# Designing a nanobody against a DUF4377 domain-containing protein

The target is a DUF4377 domain-containing protein from Bacteroidota.

Target sequence: MKNLIYIPIILLIIFACEKESTIVKVQYKVRKAYSETEITYRDVEKNLKTEMVDFQSGEDVWQYSFEGEKGDIVYISTRYVDSTSSVKVQVLLDGKIYKEGSSNNEPGIYVTISGTIPY

Starting nanobody (both chains are numbered sequentially): QVQLVESGGGLVQAGGSLRLSCAASGFTSDKLVMRWYRQAPGKEREWVAAIRTANGSTYYADSVKGRFTISRDNAKNTVYLQMNSLKPEDTAVYYCNVVDEDDPDDDEQYWGQGTQVTVSA

Predicted structure:
């Protein structure tokens, strides 16, 4: 409950500051893809969403960014079937690589990154 | 020192053909993605075609499929763009672009200076 006095402002400010101090910018990136690629990820509302993305040049980057909190789960998983394609998946926290994975040009596998945003 | 030199541009009538070349030197990797882009006056640069040197796979923008062919000479690290059935809307400066397929950041891209292709009606 809000409660203290510092409260007038401090309660509101403390609540906001505490929330801000636990906030982490999360970025999912999918790149180096040359064909239709299935991307399943945990969104800001903590739901799993699946998108089919039609990559062509290998230069295109799909990304999804949101503000998460320390202790939250991050999840992204990709799959493509075209044997001429590839995929590289990255999760960044506050602009720094948290985890990454690659298909190593193997079609049909899931390249999955999951984890908990560290404290 | 990395160098990319395009050549083969010029003036051609609609329905004609041109072959562009991009000579690449100074790369230490043999796993490259070699690409062609083009930029028409007043428009954004757009991707045209790509080839992966590791497996020879080729990729094309829809606007050029069936008309353009990307290929390479493995011995010379030279990529070609054979452009057939040219249309006035293919008029642009064509750029060669190269990245290392294994570069984890994909931040280092190399660009040529471009070669002009002009297709007259």
């Amino acid at each position: 409950m809000k409660n203290l006095i510092y409260i007038p402002i401090i309660l509101l400010i403390i609540f906001a500051c505490e929330k801000e101090s636990t906030i982490v910018k999360v970025q999912y990136k999918v790149r180096k893809a040359y064909s239709e690629t299935e991307i399943t990820y945990r969104d800001v509302e903590k739901n799993l969403k699946t998108e089919m993305v039609d990559f062509q040049s290998g230069e295109d980057v799909w990304q999804y960014s949101f503000e998460g909190e320390k202790g939250d789960i991050v999840y992204i998983s990709t799959r493509y079937v075209d044997s001429t394609s590839s995929v590289k998946v990255q999760v960044l926290l506050d602009g720094k690589i948290y985890k990454e994975g690659s298909s190593n040009n193997e079609p049909g596998i899931y390249v999955t990154i999951s984890g908990t945003i560290p404290y | 020192q990395v160098q990319l030199v395009e050549s083969g541009g010029g003036l051609v009538q609609a329905g004609g053909s041109l072959r562009l070349s991009c000579a690449a030197s100074g790369f230490t990797s043999d796993k490259l993605v070699m690409r062609w882009y083009r930029q028409a006056p007043g428009k954004e640069r757009e991707w045209v075609a790509a080839i992966r040197t590791a497996n020879g796979s080729t990729y094309y923008a829809d606007s050029v499929k069936g008309r353009f062919t990307i290929s390479r000479d493995n011995a010379k690290n030279t990529v070609y763009l054979q452009m057939n059935s040219l249309k006035p809307e293919d008029t642009a400066v064509y750029y060669c672009n190269v990245v290392d397929e294994d570069d984890p950041d994909d931040d280092e891209q190399y660009w040529g200076q471009g070669t002009q292709v002009t297709v007259s009606a």

All structures here, and all verdicts on whether a substitution helps binding, are computed rather than measured.

## 1. What does D103M in CDR3 do?

Prediction: D103M ranks level with the starting design, which remains the running best. Trading an acid for a hydrophobic side chain leaves the nanobody without a reliable docking position, just as before.

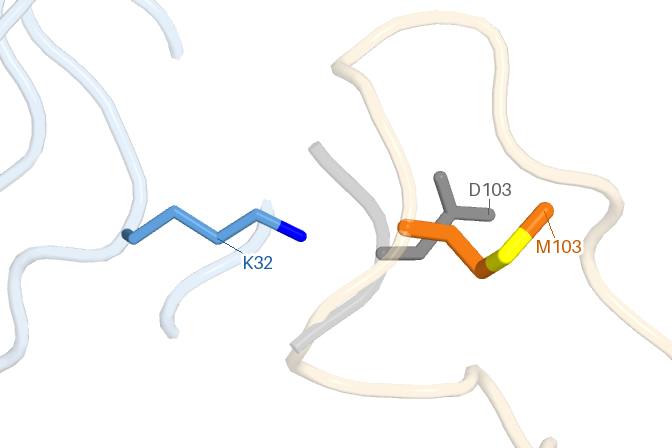
D103M near target Lys32, with the old side chain gray, the new one orange and target residues blue. These views use one predicted model apiece and draw its polar contacts as dashes; the text counts only contacts that most of the models share.

## 2. How do D103E and D106K fare in CDR3?

Prediction: The pair comes out behind and is dropped. One substitution lengthens an acid and the other reverses a charge, but neither design docks convincingly, so contacts cannot explain the loss.

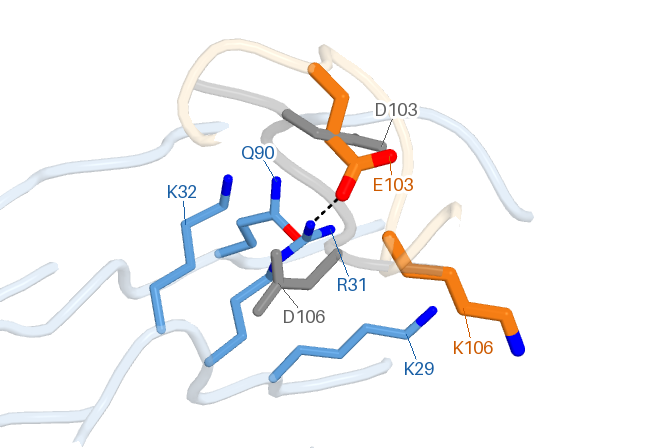
D103E and D106K with target Lys29, Arg31, Lys32 and Gln90, the old binder laid onto the new pose.

## 3. What happens with R35N in CDR1?

Prediction: R35N ranks lower, so the binder keeps Arg35. Asparagine is shorter and uncharged, but with both poses uncertain, no particular contact can be blamed.

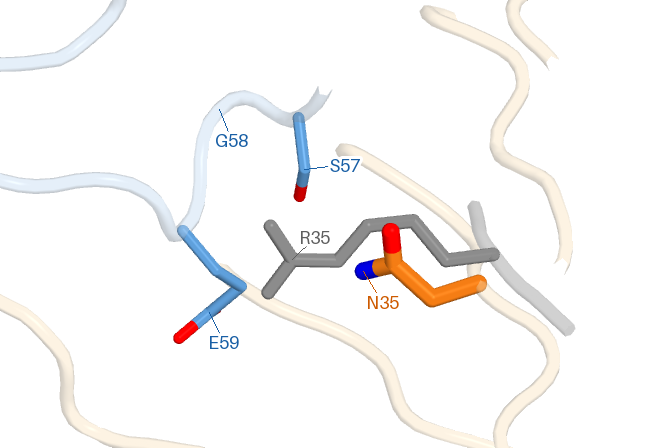
R35N beside target Ser57, Gly58 and Glu59.

## 4. What comes of P104N in CDR3?

Prediction: P104N comes out ahead and becomes the running best. A credible pose appears, in which the binder's Asn104 hydrogen-bonds to target Lys88. Replacing proline adds a polar side chain and frees the backbone, and either may help the loop settle.

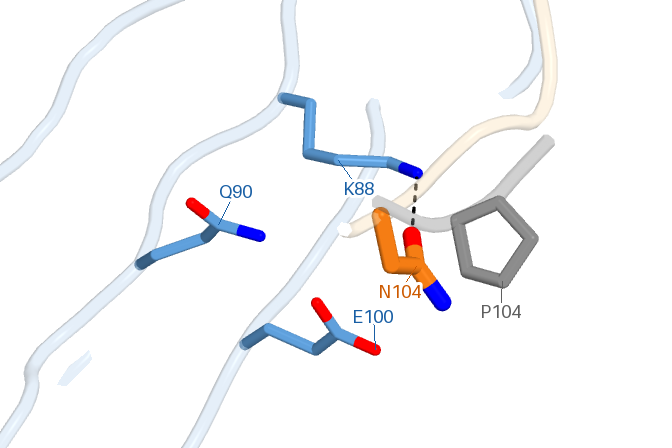
P104N with target Lys88, Gln90 and Glu100.

## 5. How do V33A in CDR1 and D107G in CDR3 compare?

Prediction: This design falls far behind and is discarded. The binder's Val33 rested against target Tyr34, while its Asp107 had no consistent partner; now the whole pose is uncertain. Lost hydrophobic contact or a floppier CDR3 could be responsible.

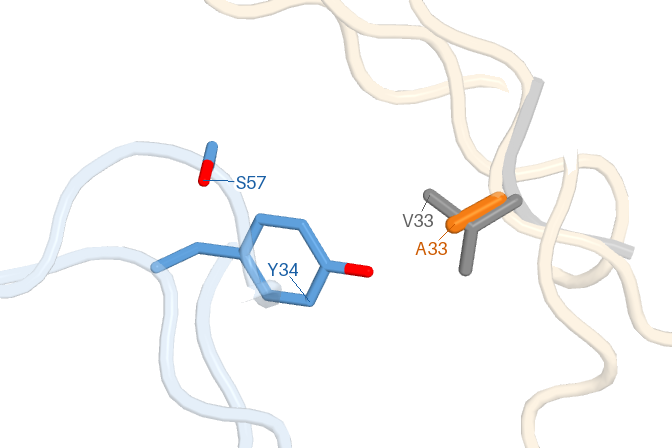
V33A near target Tyr34 and Ser57.

## 6. What about S57G in CDR2 with D103M?

Prediction: Together they rank higher, and both enter the running best. The binder's Ser57 lay against target Thr84, which glycine only grazes. Its Asp103 brushed target Arg31 and Lys32, whereas Met103 forms a backbone hydrogen bond to Lys32.

The binder's Arg52 and Asn55 also gain hydrogen bonds to the backbone of target Ser85 and Thr84, respectively. Glycine may let CDR2 sit closer, but neither substitution is tested alone on this background.

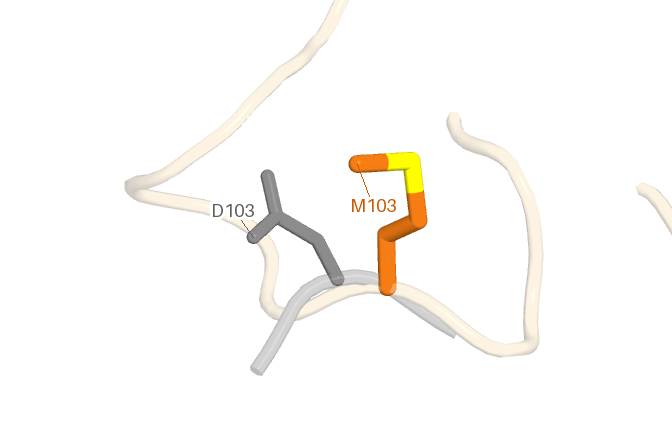
D103M, with no target residue close enough to be drawn.

## 7. What does Y59L in CDR2 do?

Prediction: Y59L ranks far lower, and tyrosine stays. The binder's Tyr59 touched target Tyr34 and Thr84, hydrogen-bonding to the latter's side chain and backbone. Leucine keeps only the Tyr34 contact, suggesting that this position needs a polar group too. New hydrogen bonds from binder Glu101 to target Tyr34 and from binder Asn104 to target Arg31 do not compensate.

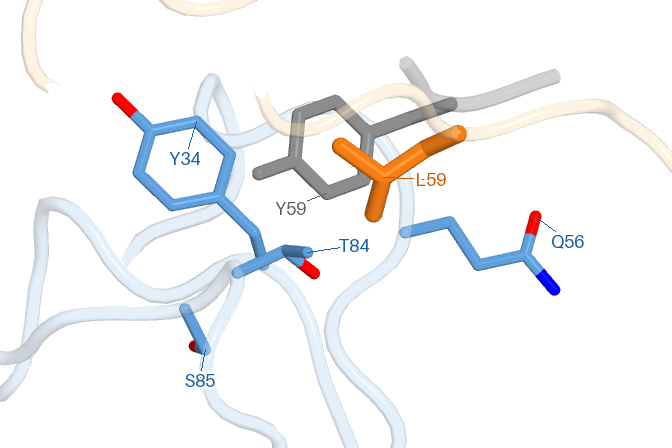
Y59L among target Tyr34, Gln56, Thr84 and Ser85.

## 8. How do Y59S and M103E fare together?

Prediction: They come out far behind and are not kept. The binder's Ser59 bonds to the backbone of target Gln56 in place of tyrosine's contacts with Tyr34 and Thr84. Its Glu103 loses the backbone bond to target Lys32 and only skims Lys88.

Binder Asn55 also loses its bond to target Thr84, although binder Asp105 gains a salt bridge with target Arg31. Both loops give up contacts, so the blame cannot be divided.

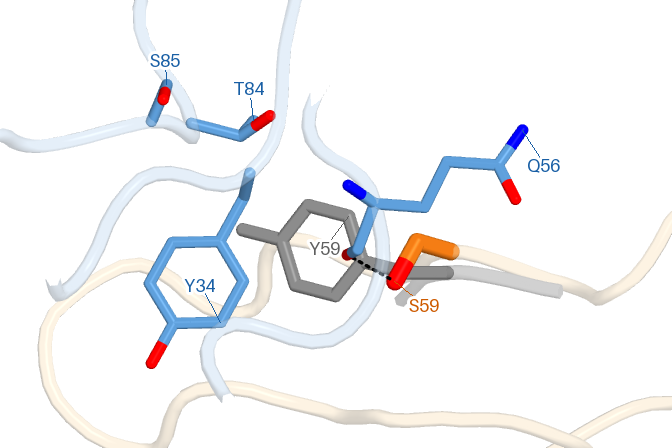
Y59S with target Tyr34, Gln56, Thr84 and Ser85.

## 9. What follows from E101D and M103D in CDR3?

Prediction: The ranking hardly moves, and the running best stands. The binder's Glu101 grazed target Lys32 and Asn105; Asp101 grazes only Lys32. Its Asp103 keeps the backbone bond to Lys32 and adds another to target Lys88, while binder Arg35 loses its bond to target Ser57. Gains and losses may cancel.

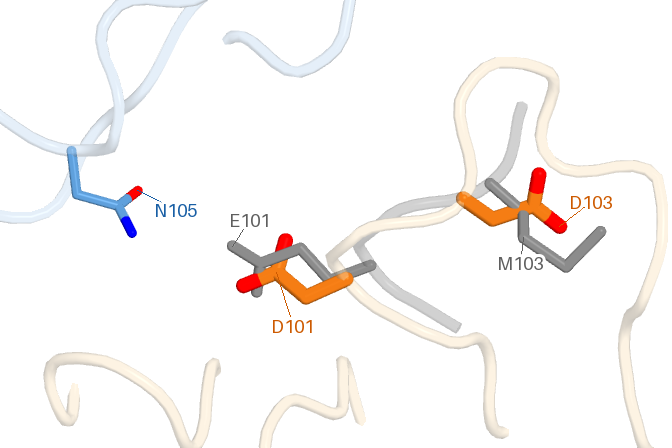
E101D and M103D, with target Asn105.

## 10. What happens with V33H and M103Q?

Prediction: The design ranks far lower and is set aside. It no longer docks reliably, leaving no dependable counterpart to the contacts of binder Val33 with target Tyr34 or binder Met103 with target Lys32. A bulky, polar histidine may fit poorly, though this pair alone cannot show that.

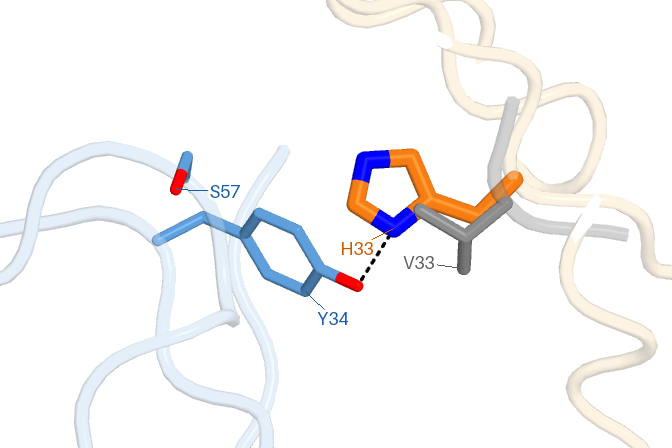
V33H near target Tyr34 and Ser57.

## 11. How does R35L in CDR1 compare?

Prediction: R35L lands far behind, so arginine stays. The binder's Arg35 hydrogen-bonded to the backbone of target Ser57, while leucine merely brushes target Ser57 and Glu59. Binder Met103 loses its bond to target Lys32 as well. Since asparagine also ranked lower, arginine's reach and charge both plausibly matter.

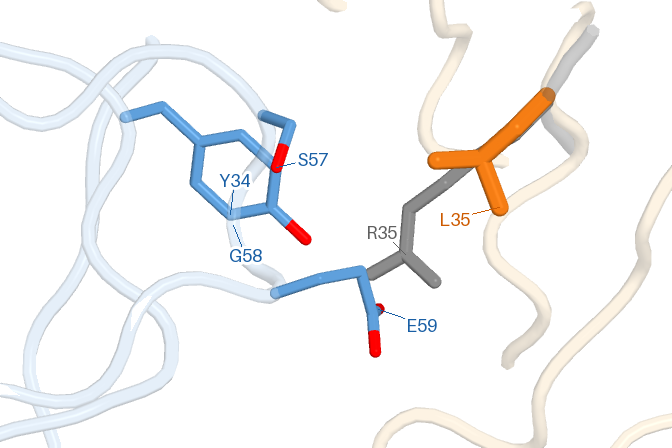
R35L with target Tyr34, Ser57, Gly58 and Glu59.

## 12. What does V33I in CDR1 do?

Prediction: V33I comes out behind and is dropped. The binder's valine sat against target Tyr34, but the larger isoleucine makes only glancing contact with Tyr34 and Lys32. Alongside the designs carrying alanine and histidine, this suggests a spot sized for valine.

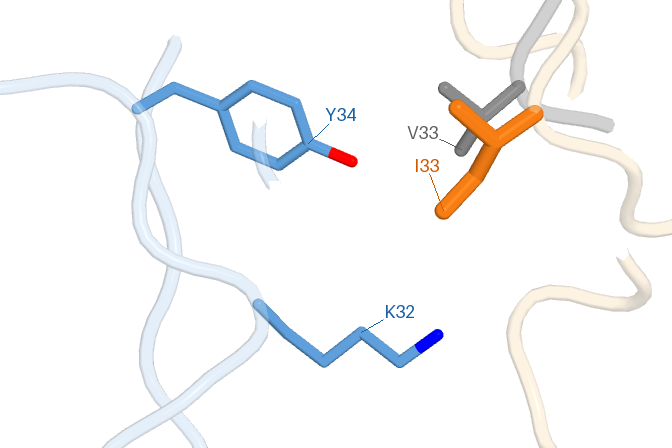
V33I beside target Lys32 and Tyr34.

## 13. What comes of R35N with N104Q?

Prediction: This pair ranks far lower and is not carried forward. Binder Arg35 had bonded to the backbone of target Ser57, and binder Asn104 had leaned on target Arg31 and bonded to Lys88. Now no pose is trustworthy. R35N already ranked lower by itself, so glutamine's share is unknown.

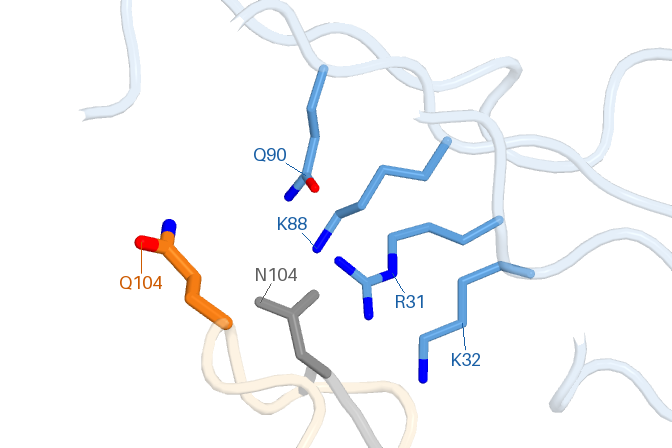
N104Q with target Arg31, Lys32, Lys88 and Gln90, the variant laid onto the earlier design's pose.

## 14. How does M103Q fare alone?

Prediction: M103Q roughly ties, leaving methionine in the running best. The binder's Gln103 makes the same backbone bond to target Lys32, an interaction that needs no particular side chain. That points to V33H as the main problem in design 10.

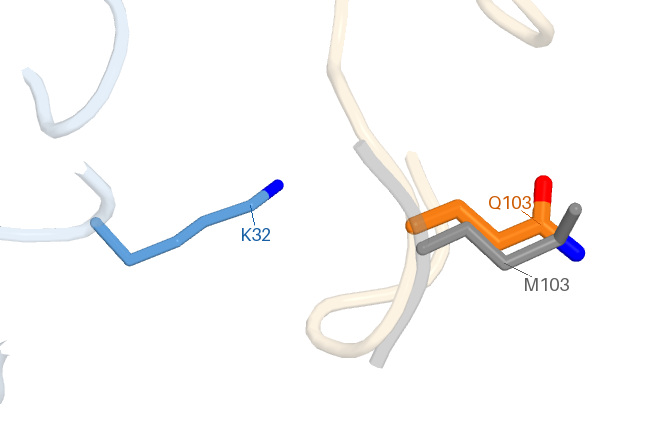
M103Q near target Lys32.

## 15. What about N55T and Y59T in CDR2?

Prediction: The two rank about even with the running best and are not adopted. Binder Thr55 preserves asparagine's contact and backbone bond with target Thr84 and also reaches target Asn105. Binder Thr59 leaves target Tyr34 and Thr84 to sit against Gln56 and bond to its backbone.

Tyrosine is therefore replaceable in this combination, perhaps because threonine offers both a hydroxyl and some hydrophobic surface, or because Thr55 compensates.

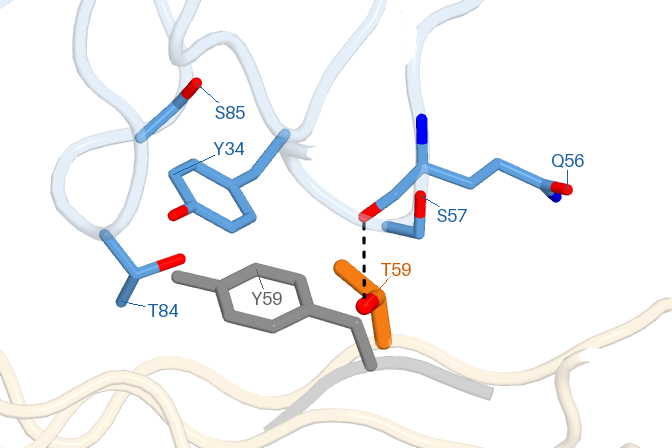
Y59T among target Tyr34, Gln56, Ser57, Thr84 and Ser85.

## 16. What does E101D do alone?

Prediction: E101D comes out far ahead and becomes the running best. The residue itself does little, moving from faint contact with target Lys32 and Asn105 to faint contact with Tyr34.

Its neighbors change more. Binder Asp102 takes over the backbone bond to target Lys32 from Met103, which now lies against that lysine. Binder Arg52 exchanges its bonds to target Ser85 and Asn105 for one to target Asn104. The shorter acid probably lets CDR3 reseat, a benefit that M103D apparently masked in design 9.

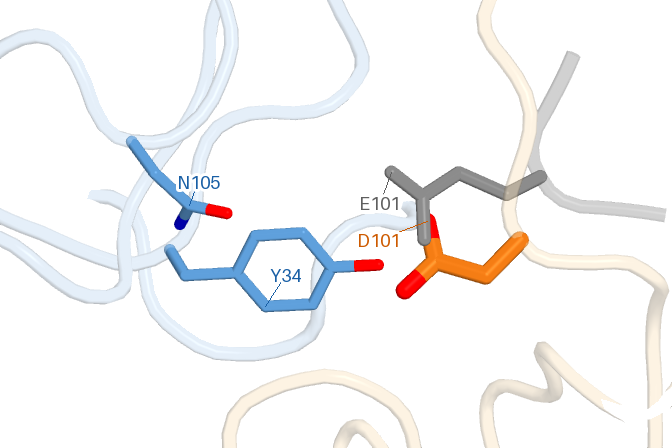
E101D with target Tyr34 and Asn105.

## 17. What happens with R52Y in CDR2?

Prediction: R52Y ranks far lower, and arginine is retained. The binder's Arg52 lay along target Tyr34 and hydrogen-bonded to target Asn104 and the Thr84 backbone. With tyrosine the docking becomes uncertain, probably because a rigid ring with one hydroxyl cannot span those partners.

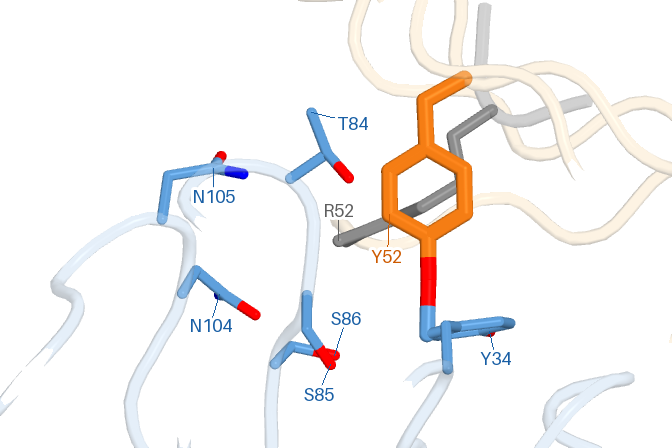
R52Y with target Tyr34, Thr84, Ser85, Ser86, Asn104 and Asn105.

## 18. How does M103Q fare with Asp101 in place?

Prediction: M103Q now falls far behind and is discarded. The binder's Met103 nestled among target Lys32, Ser86, Ser102 and Asn104, with a backbone bond to Lys88; glutamine keeps only that bond. Binder Asp102 loses its bond to target Lys32, though binder Arg52 regains one to target Ser85.

The same substitution was neutral in design 14. Methionine's hydrophobic side chain seems to matter once the loop presses it against the target.

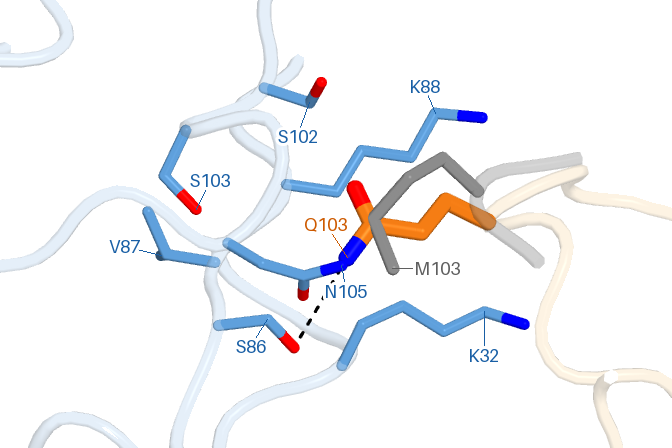
M103Q with target Lys32, Ser86, Val87, Lys88, Ser102, Ser103 and Asn105.

## 19. What does N104P in CDR3 do?

Prediction: Restoring proline ranks far lower, so asparagine stays. The binder's Asn104 made a backbone bond to target Lys32, whereas proline only brushes target Lys88. Binder Asp102 and Met103 lose their hold on Lys32 too. Binder Arg52 shifts from target Asn104 to Asn105, and binder Tyr59 regains close contact with target Thr84.

Proline has no backbone NH and restricts the loop's shape, which plausibly explains both this loss and the gain in design 4.

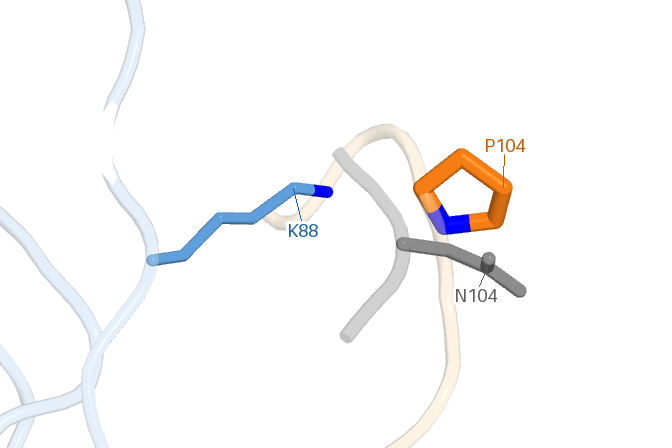
N104P near target Lys88.

## Which design is best overall?

Design 16, carrying S57G, E101D, D103M and P104N, ranks far above the start and has a confidently predicted interface.

Its sequence: QVQLVESGGGLVQAGGSLRLSCAASGFTSDKLVMRWYRQAPGKEREWVAAIRTANGGTYYADSVKGRFTISRDNAKNTVYLQMNSLKPEDTAVYYCNVVDDDMNDDDEQYWGQGTQVTVSA

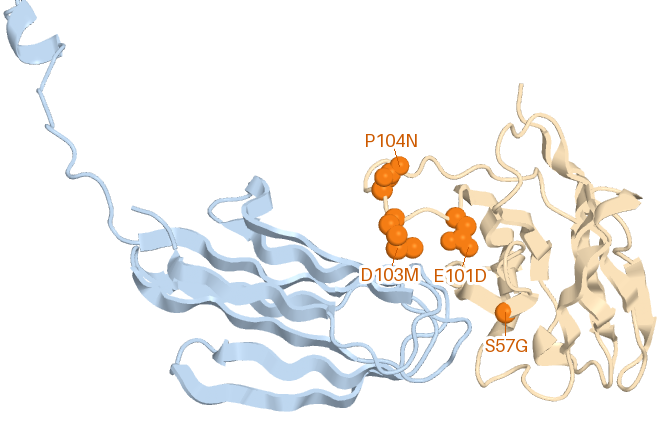
The final complex, with the target pale blue, the binder pale orange and side chains that differ from the start as orange spheres.

## What does this target want from a binder?

Around target Tyr34 and Thr84, the predictions favor a compact valine at binder position 33, a long hydrogen-bonding arginine at 52, a small polar residue at 55 and tyrosine at 59. Threonines at 55 and 59 are tolerated together, while Gly57 helps, if at all, in a design that also gains Met103.

Target Gln56, Ser57 and Glu59 form another modelled anchor. Binder Arg35 reaches the Ser57 backbone, supported on this patch by Tyr37, Trp47, Tyr60 and Gln109, none of which is varied.

For CDR3, the predictions favor a short acid at 101, a hydrophobic methionine at 103 and asparagine at 104, with the backbone of 102 to 104 bonding to target Lys32 and Lys88. Binder Asp105, also untested, forms salt bridges with target Arg31 and Lys88 and a hydrogen bond to Gln90, despite the like charge of target Glu100 nearby.

They disfavor resizing binder Val33, shortening Arg35, tyrosine at 52, leucine at 59, proline at 104 and, once Asp101 is present, a polar residue at 103.